Substitutions in a nanobody modelled against the monooxygenase YdhR

The target is the bacterial monooxygenase YdhR.

Target sequence: MSVILQFDFELPPEVLGDALTASAQDLAKSITQEPGFIAKIWTENLQTGDAGGLYLFEDEASALKYAEMHSVRAVQMGGVNPRFKIYTVNKTLSGITSGDKFTRILAE

Starting nanobody, numbered sequentially along the chain: QWQLVESGGGLVQAGGSLRLSCTASGRDFIIPLAGWYRQTAGNEREWVAYIFLNGIPIYADSVKGRFTISRDNAKNTVYLQMNSLKPEDTAVYYCAAYFVDKYGDRLGSKHRSWGQGTPVTVSS

Predicted starting complex, target first:
């Protein structure tokens, strides 16, 4: 069943934010074509340089295959310390806590 | 174990050019990202340029069109070609890099590794 992939790495803060938005358009488009890909929320911390995202994949095998490839690609793109974890979703608890509202920030 | 050594700084007249070099010594590392910062007295280091492992550069607005960063991965060397220099470019220039192993895990401290700096003076 669907899983969340949390994938993180580090970049200098100077290349995050608007710089990343400008440089990563083609990468973002290519990610939508990955086997098993459903969605990604891109995340960054402009103070620490932490970057990455929360991905939704159709299954763990697809998420793992992507994560192993992206660990290599992240280094090619300047990333340091790529790391990931794969989670299943507790649907009952997520429903109680309005987990379906997580994407509201995209509309602001 | 790994050291960054800069060279190429000096005194130049406005409108002139300089080429800075930064060589990483040591073994068993990859440099995913390397670049240059500069610093004037009493101020924080200002980012100038970075170059990714795949050779794609990115520049601060203040130097776009005048500076070119490049890297020779076989020599573990990063270059900054500085053209059309202005007195405002006067600073100590520092090389900065991350070092990782073959898995991408950080080698050494959490912070970027820095060279000792090479002074550049642009006279009017």
């Amino acid at each position: 069943m669907s899983v969340i992939l949390q994938f993180d790495f580090e970049l200098p803060p100077e290349v995050l934010g608007d710089a990343l938005t400008a440089s990563a358009q083609d990468l973002a488009k290519s990610i939508t074509q990955e086997p098993g890909f459903i969605a990604k929320i891109w995340t960054e911390n402009l103070q620490t340089g932490d970057a990455g995202g929360l991905y939704l994949f159709e299954d763990e095998a697809s998420a793992l295959k992507y994560a192993e490839m992206h660990s290599v690609r992240a280094v090619q793109m300047g990333g340091v310390n790529p790391r990931f974890k794969i989670y299943t979703v507790n649907k009952t608890l997520s429903g109680i806590t309005s987990g379906d509202k997580f994407t509201r920030i995209l509309a602001e | 174990q790994w050291q960054l050594v800069e060279s190429g700084g000096g005194l130049v007249q406005a409108g002139g050019s300089l080429r800075l070099s930064c060589t990483a010594s040591g073994r068993d590392f990859i440099i995913p990202l390397a670049g240059w910062y500069r610093q004037t007295a009493g101020n924080e280091r200002e980012w100038v340029a970075y170059i990714f492992l795949n050779g794609i550069p990115i520049y601060a607005d203040s130097v776009k069109g005048r500076f070119t960063i490049s890297r020779d991965n076989a020599k573990n060397t990063v270059y900054l070609q500085m053209n059309s220099l202005k007195p405002e470019d006067t600073a100590v220039y520092y090389c900065a890099a991350y070092f990782v192993d073959k898995y991408g895990d950080r080698l050494g401290s959490k912070h970027r590794s820095w060279g000792q700096g090479t002074p550049v003076t642009v006279s009017s």

All complexes described here are computed models, and the binding outcomes drawn from them are predictions rather than measurements.

The first design places I58Y in CDR2 of the nanobody, and the substitution is predicted to reduce affinity. Neither this variant nor the starting nanobody settles into a reliable position on the target, so no contact can explain the difference. The starting sequence remains the template, meaning the best design so far and the one in which the next substitution is made.

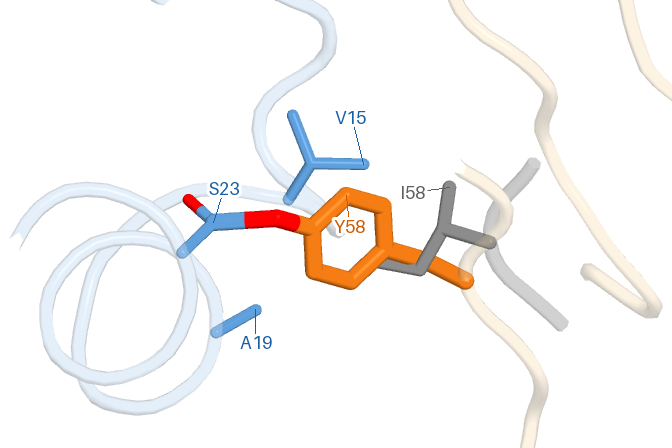
I58Y with target residues V15, A19 and S23, the old side chain shown in gray, the new one in orange and the target's residues in blue. Each close-up shows one of several predicted models, with close polar atoms joined by dashes; some don't hold up in repeat predictions, and the text doesn't count them.

Predicted binding with P32L, in CDR1, worsens. Proline restricts the backbone in a way that leucine does not, so the loop may lose some of its shape. The placement on the target is uncertain both before and after, however, and this explanation rests on general chemistry alone. P32 is retained.

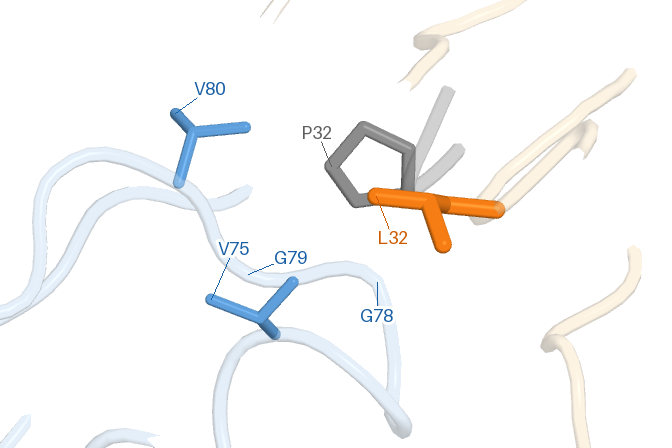
P32L with target residues V75, G78, G79 and V80.

In terms of computed binding, the CDR3 variant D105R is improved. The substitution exchanges a negative charge for a positive one, and the nanobody now takes up a defined position. R105 itself only grazes target N81, which is too little to explain the gain, although a more suitable charge on the loop may contribute. D105R is carried into the template.

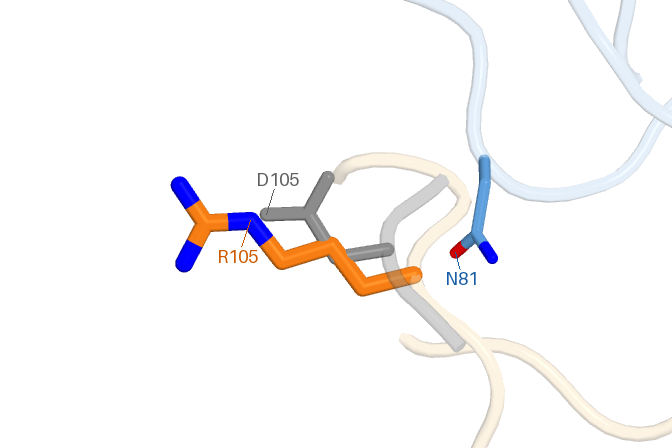
D105R beside target residue N81.

It seems from the prediction that G104E, placed in CDR3 of this template, is strongly unfavorable to binding. G104 forms a main-chain hydrogen bond with the main chain of target N81, whereas the glutamate variant has no dependable placement at all. Such a close approach of backbones probably relies on the small size or conformational freedom of glycine, which is kept.

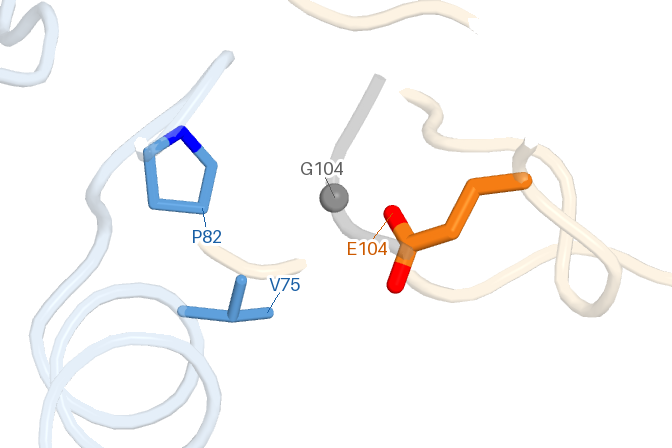
G104E laid onto the template's pose, with target residues V75 and P82.

The CDR1 substitution L33V is predicted to be strongly affinity-enhancing. Leucine rests against target P12, while the shorter valine meets both P12 and G78. The surrounding interface also shifts. Nanobody Y37 gains packing against target E14, nanobody Y50 leaves target V15, and backbone hydrogen bonds from nanobody L53 to target Q76 and from nanobody R106 to target N81 disappear. The smaller side chain plausibly lets the surfaces seat together better, and L33V joins the template.

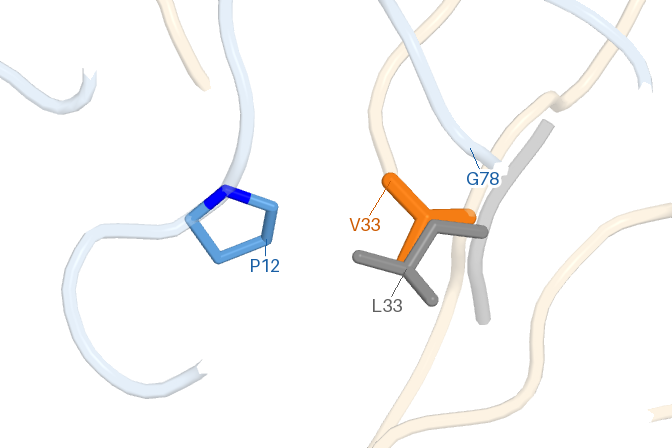
L33V with target residues P12 and G78.

Modelled binding with H111R, in CDR3, improves. Histidine makes only marginal contact with target E10. Arginine lies against E10, forms salt bridges with target E10 and D50, and donates a hydrogen bond to the backbone of target T48. Its reach and persistent positive charge appear to suit this acidic patch better than the short, mostly neutral histidine. The template now carries L33V/D105R/H111R.

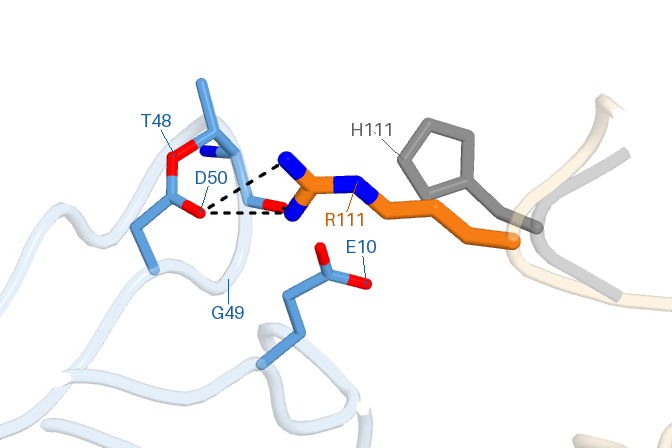
H111R with target residues E10, T48, G49 and D50.

As for predicted binding, the V33L variant, which returns leucine to CDR1, is severely impaired. Position 33 keeps target P12 but loses G78. Nanobody P32, Y37 and R111 also lose their packing against target V80, E14 and E10, respectively, and a restored hydrogen bond from the nanobody's R106 backbone to target N81 does not compensate. A little extra bulk here seems to disturb the fit well beyond its own site, so valine stays.

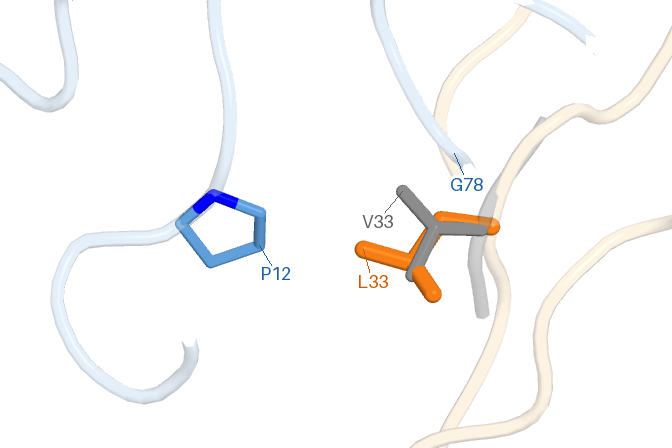
V33L with target residues P12 and G78.

In the model, Y98A in CDR3 appears inconsequential for binding. Tyrosine lies against target P12 and V80, whereas alanine scarcely reaches V80. Nanobody V33 also loses target G78, while the backbone of nanobody R106 gains a hydrogen bond to target N81. The lost packing would suggest a penalty, so the contacts do not readily explain the tie. With no advantage to alanine, the template keeps Y98.

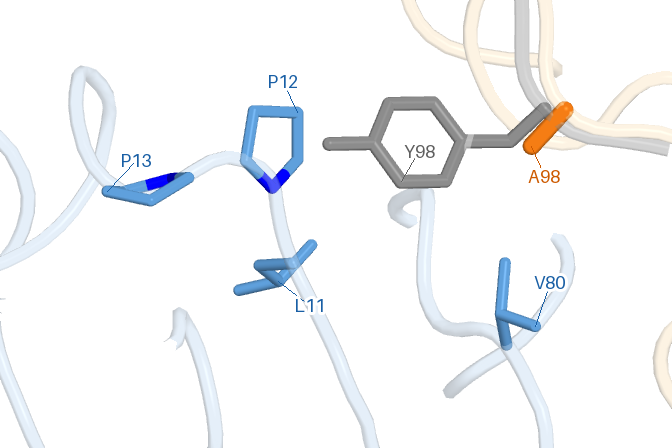
Y98A with target residues L11, P12, P13 and V80.

The prediction for F52A, in CDR2, is that it is affinity-neutral. Phenylalanine spans target V15, M77 and G78, and alanine retains only M77. Nanobody Y50, however, comes into contact with V15 and may cover some of the nonpolar surface that the ring leaves behind. The template is unchanged.

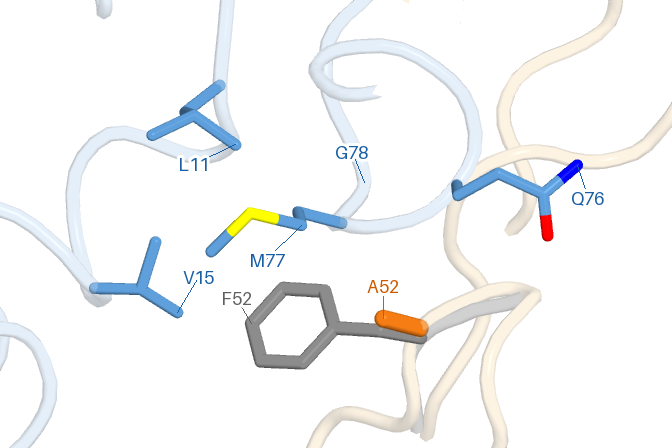
F52A with target residues L11, V15, Q76, M77 and G78.

Computed binding with G104Y, in CDR3, worsens sharply. The main-chain hydrogen bond to target N81 survives, and the tyrosine adds packing against target V75. At the same time nanobody P32 loses V75, and nanobody V33 and F52 lose target G78 and V15, respectively. The ring seems to win its contact by displacing the other loops. Since glutamate also fares badly here, added bulk is a likelier common cause than charge, and G104 remains.

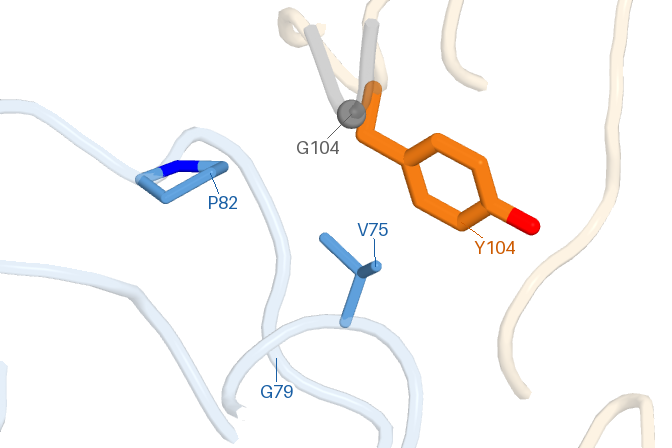
G104Y with target residues V75, G79 and P82.

With respect to binding, the CDR3 variant R111Y is predicted to be impaired. Tyrosine preserves a hydrogen bond to the backbone of target T48 and adds one to the backbone of target L11, but it gives up the packing against target E10 and the salt bridges with E10 and D50. Neutral hydrogen bonds appear to be an inadequate replacement for charge pairing at this patch. R111 is retained.

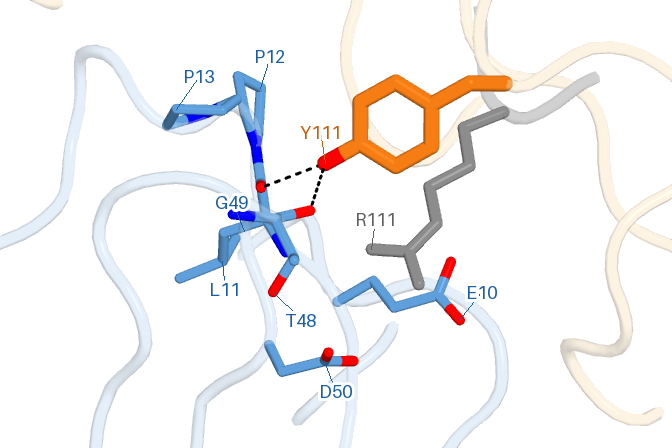
R111Y with target residues E10, L11, T48 and D50 and their neighbors.

Placed in CDR3 of the template, R106D seems unfavorable to predicted binding. R106 forms a salt bridge with target E10 and rests against target V80. Aspartate keeps the V80 contact and gains a backbone hydrogen bond to target N81, but the salt bridge is gone. Nanobody R111 also loses its packing and salt bridge with E10, which suggests that the new negative charge upsets the wider charged network. The substitution is not carried forward.

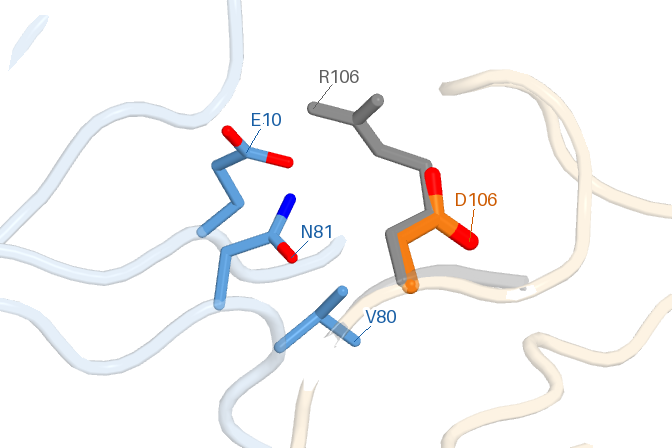
R106D with target residues E10, V80 and N81.

R111M, in CDR3, is computed to be affinity-reducing. Methionine is long and flexible like arginine but has neither its charge nor its side-chain hydrogen-bond donors. It merely brushes target T48, and the interactions with target E10 and D50 vanish, although the nanobody's R106 backbone gains a hydrogen bond to target N81. Taken with the tyrosine variant, this points to a need for positive charge at position 111, where arginine stays.

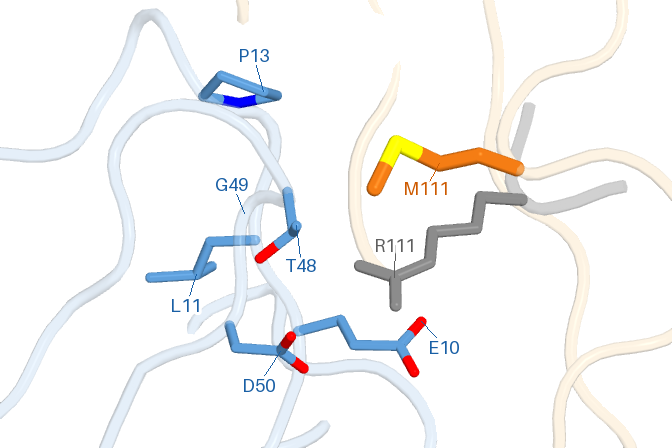
R111M with target residues E10, T48 and D50 and their neighbors.

Binding with R106N, in CDR3, is expected to worsen. Like aspartate, asparagine stays against target V80 and gains the backbone hydrogen bond to target N81 while forfeiting the salt bridge with target E10. Nanobody P32 also loses contact with V80. Because a neutral replacement suffers too, the missing salt bridge is a better shared explanation than repulsion alone. The template keeps R106.

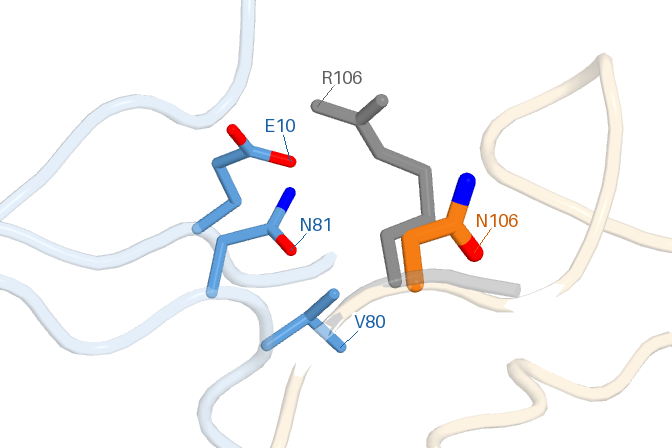
R106N with target residues E10, V80 and N81.

In modelled binding, the CDR2 variant F52I is impaired. Isoleucine holds target M77 and G78 but loses V15, and nanobody N54 no longer packs against target Q76. Reduced size is unlikely to be the cause, since alanine is tolerated. The branch close to isoleucine's backbone may disturb the loop, and in this variant nanobody Y50 does not take over the V15 contact. F52 is kept.

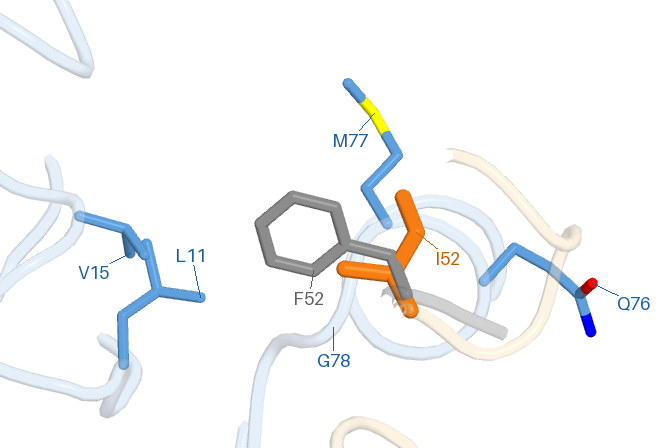
F52I with target residues L11, V15, Q76, M77 and G78.

F52M, at the same CDR2 position, seems to make little difference to predicted binding. The unbranched, nonpolar methionine reproduces the contacts of phenylalanine with target V15, M77 and G78. Nanobody Y50 gains packing against target V15, and nanobody I58 against target A19, but these additions bring no clear benefit, and the template stands.

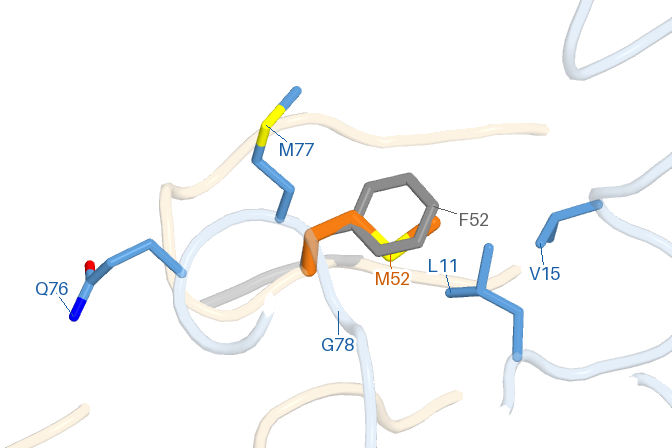
F52M with target residues L11, V15, Q76, M77 and G78.

The best design of the series is L33V/D105R/H111R. It is predicted to bind far better than the starting nanobody, and its interface is modelled with confidence.

Final sequence: QWQLVESGGGLVQAGGSLRLSCTASGRDFIIPVAGWYRQTAGNEREWVAYIFLNGIPIYADSVKGRFTISRDNAKNTVYLQMNSLKPEDTAVYYCAAYFVDKYGRRLGSKRRSWGQGTPVTVSS

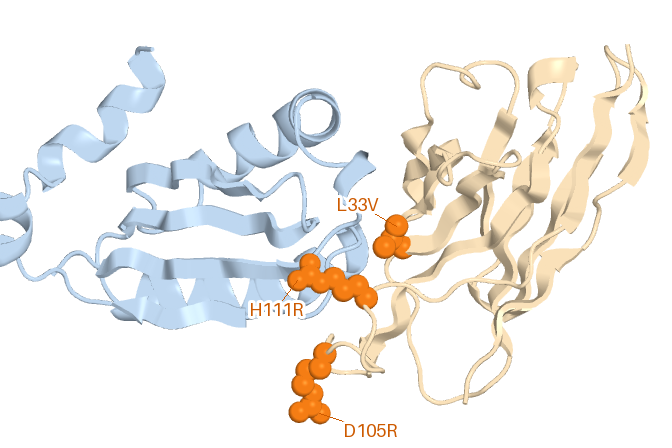
The final complex, with the target in pale blue, the nanobody in pale orange and the side chains introduced by L33V/D105R/H111R as orange spheres.

Against this site on YdhR, the predictions favor a binder that combines positive charge with a close nonpolar fit. The charge is best supplied by arginines in CDR3, with R106 pairing with target E10 and R111 with target E10 and D50. Arginine is also preferred to aspartate at nanobody position 105, despite making little direct contact. In the final model, target E14 is held by a salt bridge from nanobody R112 and by framework residues Y37 and W47, although no substitution tests these positions.

The close fit forms over target P12, V15 and the stretch from V75 to N81. Here the predictions most strongly favor a compact valine at nanobody position 33 and glycine at 104, whose backbone pairs with that of target N81. Nanobody P32 and I58 also lie on this surface and are preferred to leucine and tyrosine, respectively, though they are compared only in the starting sequence. The aromatic rings at nanobody positions 52 and 98 are individually dispensable, with alanine tolerated at either and methionine at 52. The predictions argue against leucine at 33, added bulk at 104, isoleucine at 52, and giving up the positive charge at 106 or 111, even in exchange for a new hydrogen bond.